Researcher: The target is a STAS/SEC14 domain-containing protein from Cytophagales: MILYQKPYLTIEHDESLSCLIQRWKGFATSDQFREGIKQSVLYFEEKKINKLISDTKDFAVVKKDDTDWVASHATPIMVKNGLKYMAFILPTNVFTQVSVNNFKSKADDILQIQYFDDYSKAIHWLSSL

The starting minibinder has 63 residues: MSRRRLTPEERERLERQYAANRAIYAEARVAVVAENGDGEDIRRELRTSNEELDELRRRLLAQ

Structure prediction before any mutation:
Amino acid sequence: MILYQKPYLTIEHDESLSCLIQRWKGFATSDQFREGIKQSVLYFEEKKINKLISDTKDFAVVKKDDTDWVASHATPIMVKNGLKYMAFILPTNVFTQVSVNNFKSKADDILQIQYFDDYSKAIHWLSSL
Amino acid sequence: MSRRRLTPEERERLERQYAANRAIYAEARVAVVAENGDGEDIRRELRTSNEELDELRRRLLAQ
Repeated sequence: MILYQKPYLTIEHDESLSCLIQRWKGFATSDQFREGIKQSVLYFEEKKINKLISDTKDFAVVKKDDTDWVASHATPIMVKNGLKYMAFILPTNVFTQVSVNNFKSKADDILQIQYFDDYSKAIHWLSSL
Repeated sequence: MSRRRLTPEERERLERQYAANRAIYAEARVAVVAENGDGEDIRRELRTSNEELDELRRRLLAQ
């Protein structure tokens, strides 16, 4: 079920997996990016969700301050509200991969994060839990 | 943290991706200015984005 839809972000809820799915695409300003993350936090507060897919395959670079904010502020709230398993679908853009690695280095001790190069592998892993 | 030296092909791919990211930022600027008119906020946003991109490029080239 699609919960949020913008040119740069679609958020879906997969009830059968208890999973929130973020599909990032193109470019988002810092305000747009943080608003999308805030929406995701609200869904963790409202729904029974313990899994997250963050699909950044076609996403542009995210500023370090924004990824730091996600790791230090938004992620702890989602973990408090049930997030346990996160699948990152890695960007094809090597510059964007740096942002993803920075996030993981700061969040790795409060939830289980796995990297994937395609969506089907991420789904397979989350289905096995 | 240690990283092997990039091949010529890897450096060329990195430079193409750098140029592609710059183009994405330029397109975003044009779209926001066309929609909103002023564009000062998006210009400031993209200045810092370009600065970070340039720093990342230097780091990834290991020079």

Where do they meet?

Modeller: Two binder helices cover the target's Phe27 and Phe95, with polar contacts around its Ser30, Lys63 and Asn93. All structures and binding outcomes here are predicted, not measured. Each variant is compared with the incumbent, the best design so far.

Researcher: Binder Gln17, in helix 1, touches target Asn93, Val94 and Phe95 and hydrogen-bonds to the Thr92 and Val94 backbones. Does Q17D make the modelled binder less sticky?

Modeller: No, it is predicted to be far stickier, and becomes the incumbent. Asp17 loses the Thr92 bond, keeps the rest and bonds through its backbone to target Asn93. Binder Arg13, Asn21 and Ile24 gain contacts with target Val94, Val61 and Ala60, respectively. The shorter side chain may let the helix settle closer.

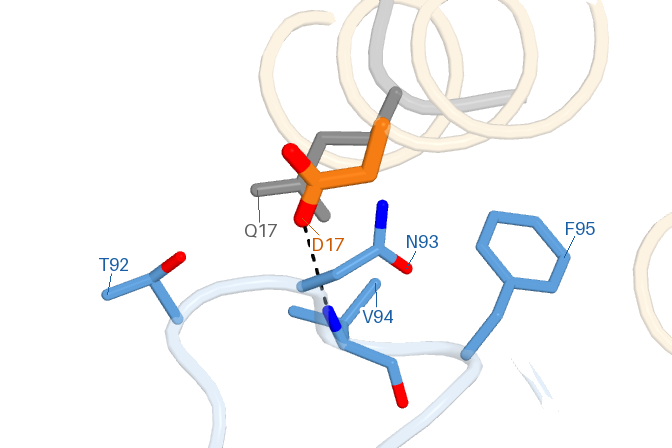
Q17D beside target Thr92 to Phe95, with the old side chain gray, the new one orange and target residues blue. Here and below, any dashes link polar atoms that lie close in one sampled model; the discussion ignores those that don't recur across predictions.

Researcher: Binder Tyr18 rests against target Phe95. Could Y18I weaken the predicted interaction?

Modeller: Yes, severe weakening is expected. No reliable pose emerges, perhaps because branched isoleucine cannot replace a broad ring against Phe95.

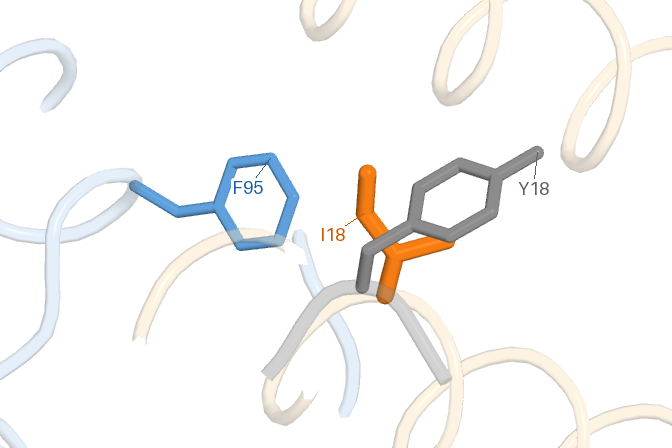
Y18I beside target Phe95.

Researcher: Is Y18N, at that same Phe95 contact, predicted to bind more strongly than the incumbent?

Modeller: No, far more weakly in the prediction, with its placement uncertain. Small, polar asparagine also lacks the ring, suggesting that aromatic surface matters.

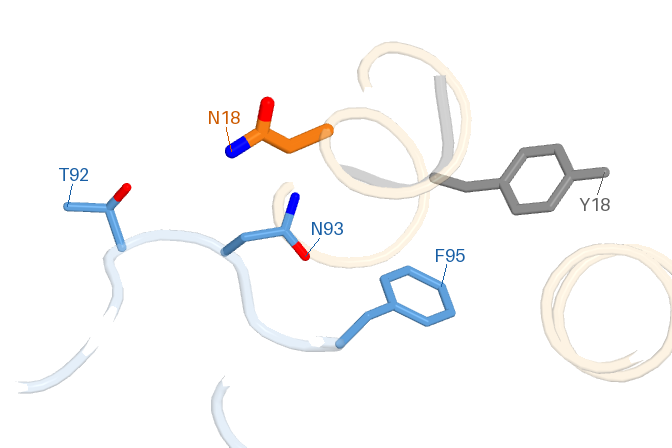
Y18N laid onto the earlier pose, near target Thr92, Asn93 and Phe95.

Researcher: Binder Asp17 lies along target Asn93 to Phe95. Is D17F worth pursuing?

Modeller: No, predicted binding is much worse, with no dependable pose. Phenylalanine cannot make aspartate's hydrogen bond to the target's Val94 backbone, and probably crowds this spot.

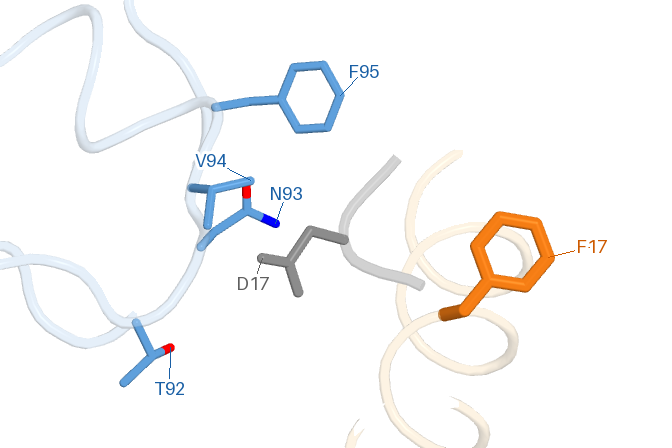
D17F laid onto the earlier pose, beside target Thr92 to Phe95.

Researcher: Binder Leu53, in helix 2, touches target Phe95. How does L53I affect the computed favourability of binding?

Modeller: The computed favourability drops sharply. Ile53 keeps Phe95 and reaches target Val61, but binder Leu60 leaves Phe95 and binder Asn21 loses its bond to Val61. Branching near the backbone may shift how the helices sit.

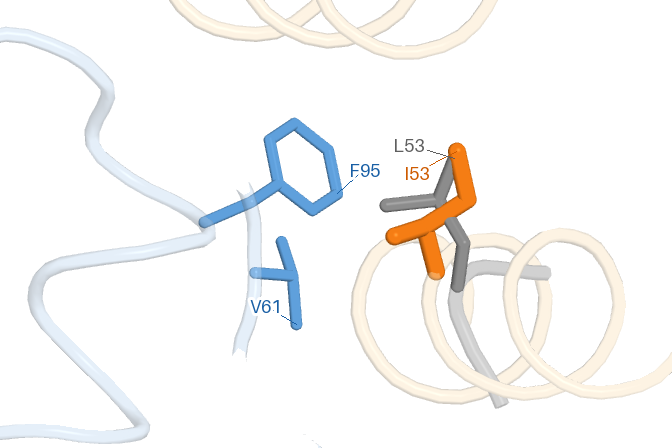
L53I with target Val61 and Phe95.

Researcher: Binder Leu56 also borders target Phe95. What does L56H do to predicted affinity?

Modeller: It greatly lowers predicted affinity, leaving no convincing complex. Polar histidine probably suits this greasy patch poorly.

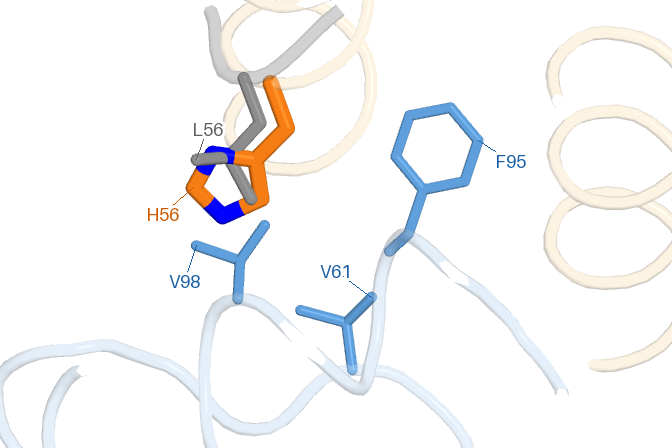
L56H near target Val61, Phe95 and Val98.

Researcher: Binder Glu45 touches target Thr29, hydrogen-bonds to Ser30 and forms a salt bridge with Lys63. Is E45R modelled as less sticky?

Modeller: Yes, far less in the model, and its pose is unresolved. Arginine's positive charge likely repels the target lysine.

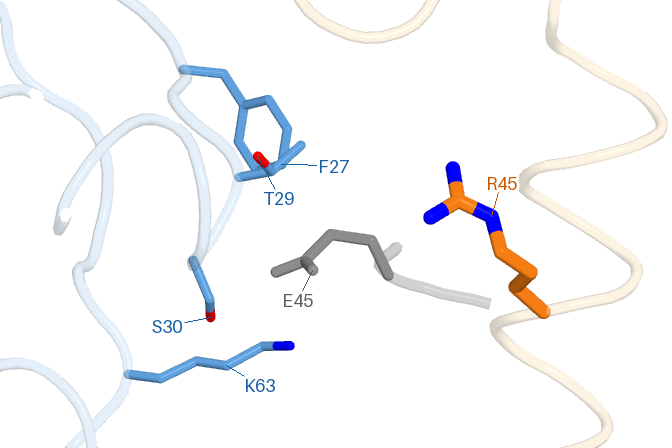
E45R laid onto the earlier pose, near target Phe27, Thr29, Ser30 and Lys63.

Researcher: Could E45Q, replacing that same glutamate, weaken the modelled interaction?

Modeller: Yes, it is expected to weaken it. Gln45 keeps target Thr29 and the Ser30 backbone, but loses the serine side chain and the salt bridge. Binder Glu52 pairs with Lys63 instead, while bonds to the target's Val61 and Lys64 backbones disappear. Both mutations suggest that position 45 needs negative charge.

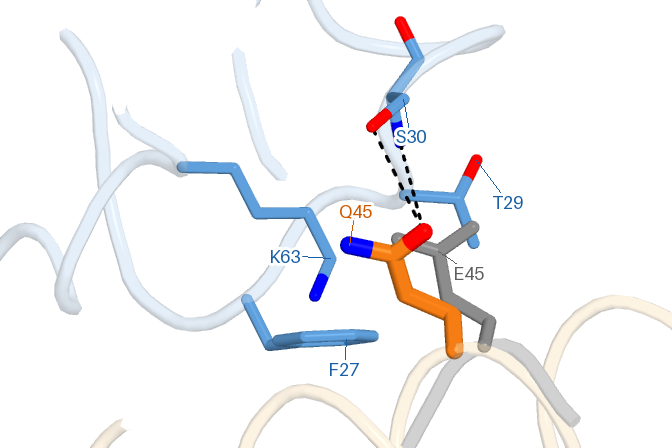
E45Q near target Phe27, Thr29, Ser30 and Lys63.

Researcher: Binder Leu46 meets target Phe27. Is L46F a stronger binder in the model?

Modeller: Yes, it is predicted to be stronger, and joins Q17D in the incumbent. Phe46 meets the same residue, possibly with better packing between the two rings.

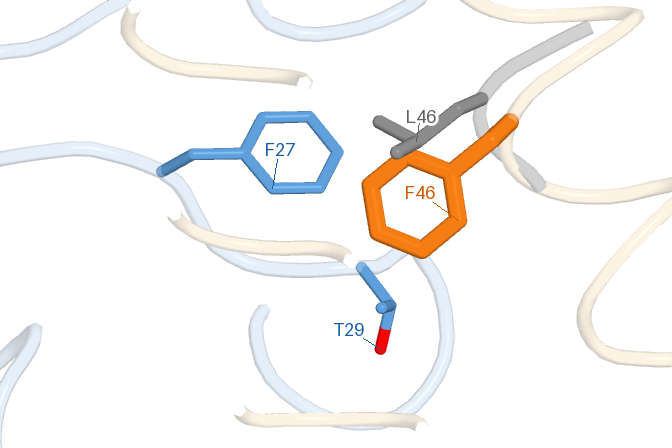
L46F with target Phe27 and Thr29.

Researcher: Binder Leu56 now touches target Phe95 and Val98. Is L56A worth pursuing?

Modeller: No, its computed binding is worse. Ala56 reaches only Phe95, and binder Ile24 loses target Gly26. Alanine seems too small to fill the space.

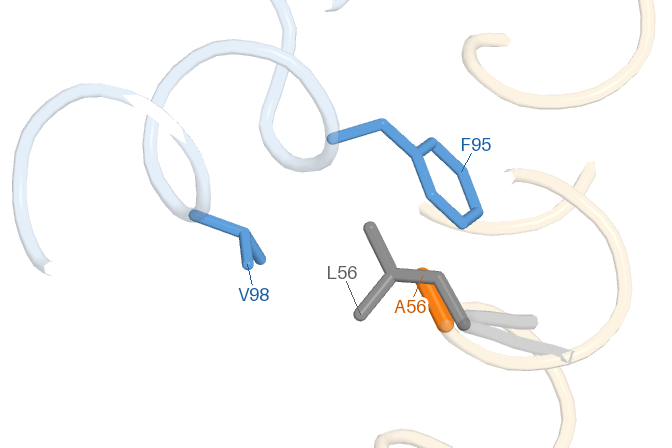
L56A with target Phe95 and Val98.

Researcher: Binder Asn21 hydrogen-bonds to target Asn93 and the Val61 backbone. How does N21L affect predicted binding energetics?

Modeller: They are essentially unaffected in the model, so Asn21 stays. Leu21 lies against target Ala60, Asn93 and Phe95, while binder Ile24 loses Ala60. Added packing may offset the lost hydrogen bonds.

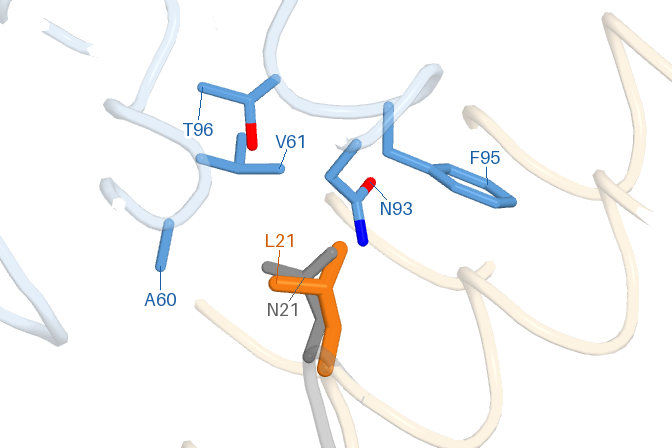
N21L among target Ala60, Val61, Asn93, Phe95 and Thr96.

Researcher: Binder Arg57 flanks target Phe95. What does R57H do to modelled affinity?

Modeller: Nothing meaningful is predicted, and the incumbent stands. His57 also touches Phe95, so arginine's charge seems dispensable.

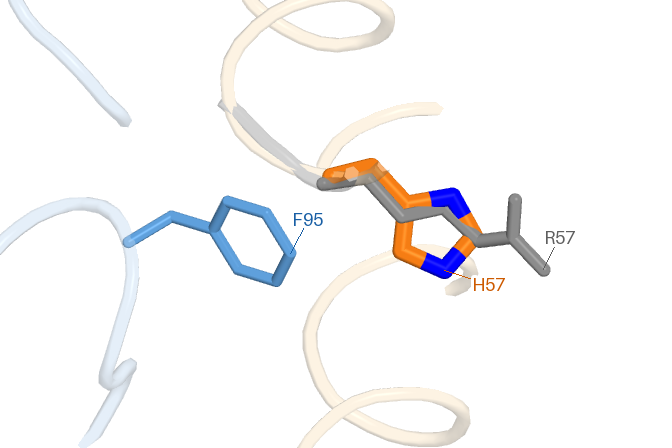
R57H beside target Phe95.

Researcher: Binder Tyr25, in helix 1, leans on target Phe27. Is Y25I expected to be less sticky?

Modeller: No, it is predicted to be stickier, and is carried forward. Ile25 keeps Phe27, binder Ser49 now reaches that ring, and binder Asn21 and Leu53 pack against target Val61. Trimming the side chain may allow a closer approach.

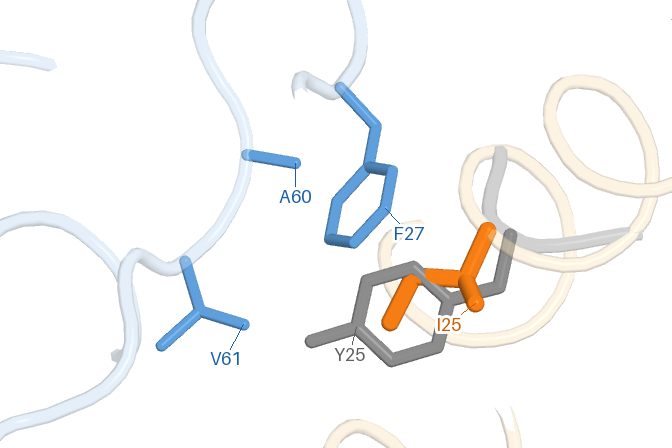
Y25I near target Phe27, Ala60 and Val61.

Researcher: In this incumbent, binder Leu56 touches only target Phe95. Could L56V weaken the predicted interaction?

Modeller: Unlikely; it is expected to stay similar, and Leu56 remains. Val56 contacts target Phe95 and Val98, while binder Asp17 loses its backbone bond to target Asn93. Unlike alanine or histidine, valine apparently supplies enough nonpolar bulk.

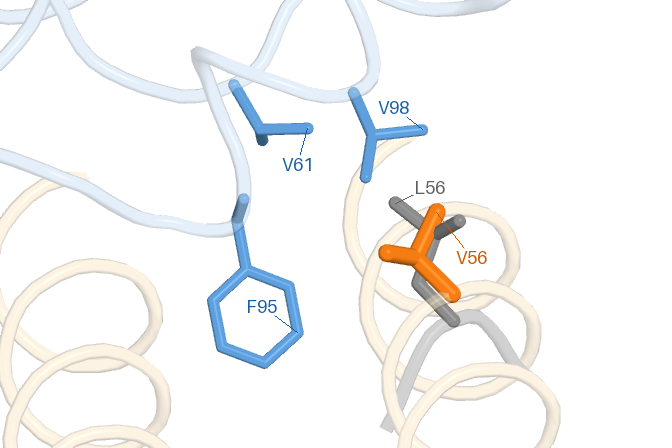
L56V near target Val61, Phe95 and Val98.

Researcher: Binder Arg57 still flanks target Phe95. With Ile25 present, is R57H modelled as stronger than the incumbent?

Modeller: No, it is predicted to be equivalent and is left out. His57 keeps Phe95. Binder Asn21 gains a hydrogen bond to target Thr96, while binder Leu53 loses target Val61, perhaps an even trade.

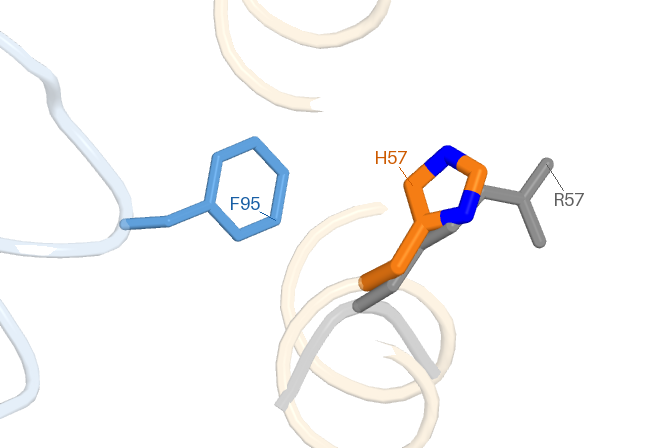
R57H next to target Phe95.

Researcher: Returning to binder Tyr18 against target Phe95, is Y18W worth pursuing?

Modeller: Not for predicted binding, which is about unchanged, so Tyr18 stays. Trp18 keeps Phe95, though binder Leu53 loses target Val61. Set beside isoleucine and asparagine, this suggests that the ring is what counts.

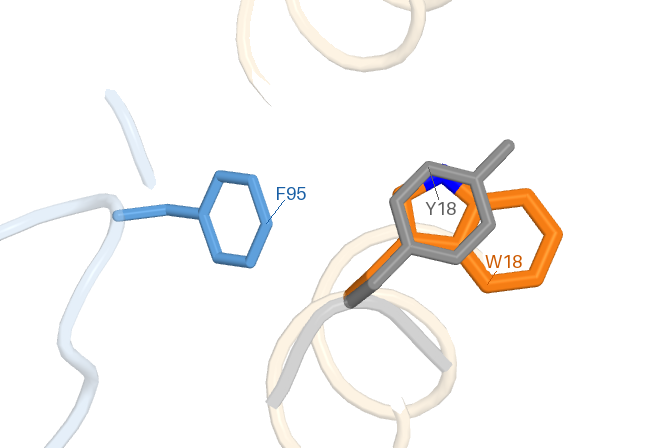
Y18W beside target Phe95.

Researcher: Binder Glu52 touches target Lys63 and hydrogen-bonds to the Lys64 backbone. How does E52D affect computed favourability?

Modeller: It is predicted to hold level, so Glu52 remains. The shorter Asp52 keeps Lys63 but loses the bond, which presumably contributes little.

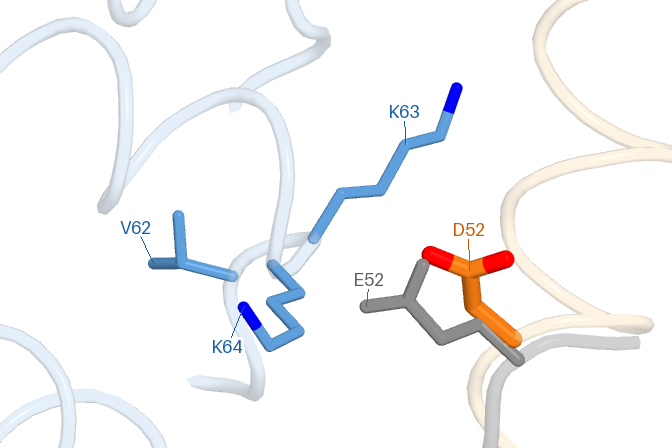
E52D near target Val62, Lys63 and Lys64.

Researcher: What does R57Y, replacing the arginine beside target Phe95, do to predicted affinity?

Modeller: Computed affinity holds steady, and Arg57 stays. Tyr57 touches Phe95, while binder Leu53 loses target Val61. Several sizeable side chains appear able to serve here.

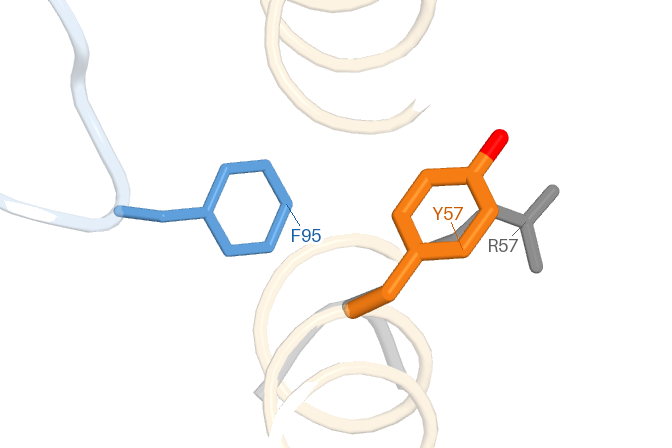
R57Y beside target Phe95.

Researcher: Binder Ala28 sits against target Phe27. Does A28L make the modelled binder less sticky?

Modeller: Yes, it is predicted to be less sticky. Leu28 touches Phe27, but binder Phe46 and Ser49 both lose that ring. The extra bulk probably wedges them away.

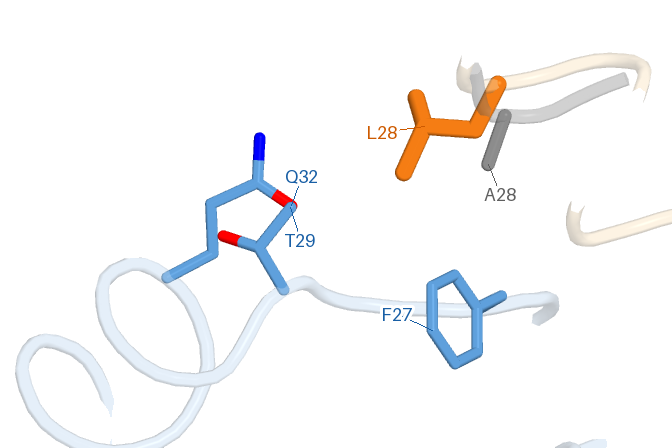
A28L near target Phe27, Thr29 and Gln32.

Researcher: Which design comes out best overall?

Modeller: The one carrying Q17D, Y25I and L46F. It is predicted to bind far better than the start, with a confidently modelled interface: MSRRRLTPEERERLERDYAANRAIIAEARVAVVAENGDGEDIRREFRTSNEELDELRRRLLAQ

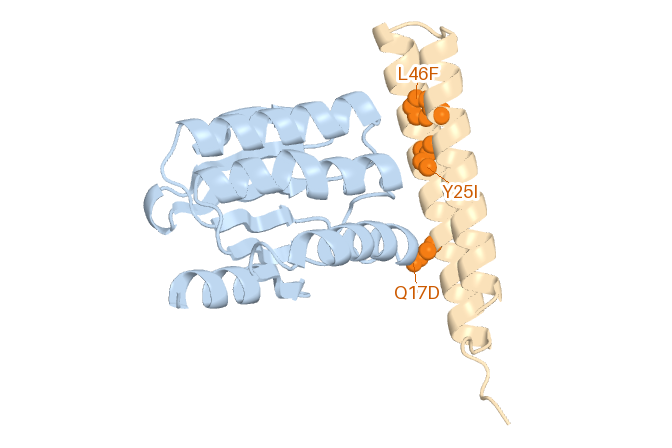
The final complex, with the target pale blue, the binder pale orange and side chains that differ from the start as orange spheres.

Researcher: What does this target want from a binder?

Modeller: The predictions favor a close fit around its two phenylalanines. For target Phe95, they prefer an aromatic ring at binder position 18, leucine over isoleucine at 53, and leucine or valine at 56, while 57 is permissive. For target Phe27, they prefer phenylalanine at 46, isoleucine at 25 and a small alanine at 28.

Among polar contacts, they favor aspartate at binder position 17 beside target Asn93 and Val94, and glutamate at 45 between target Ser30 and Lys63. Binder position 21 accepts asparagine or leucine, and 52 either acid. They argue against bulk at 17 or 28, removing the ring at 18, a tiny or polar residue at 56, and neutralizing or reversing the charge at 45.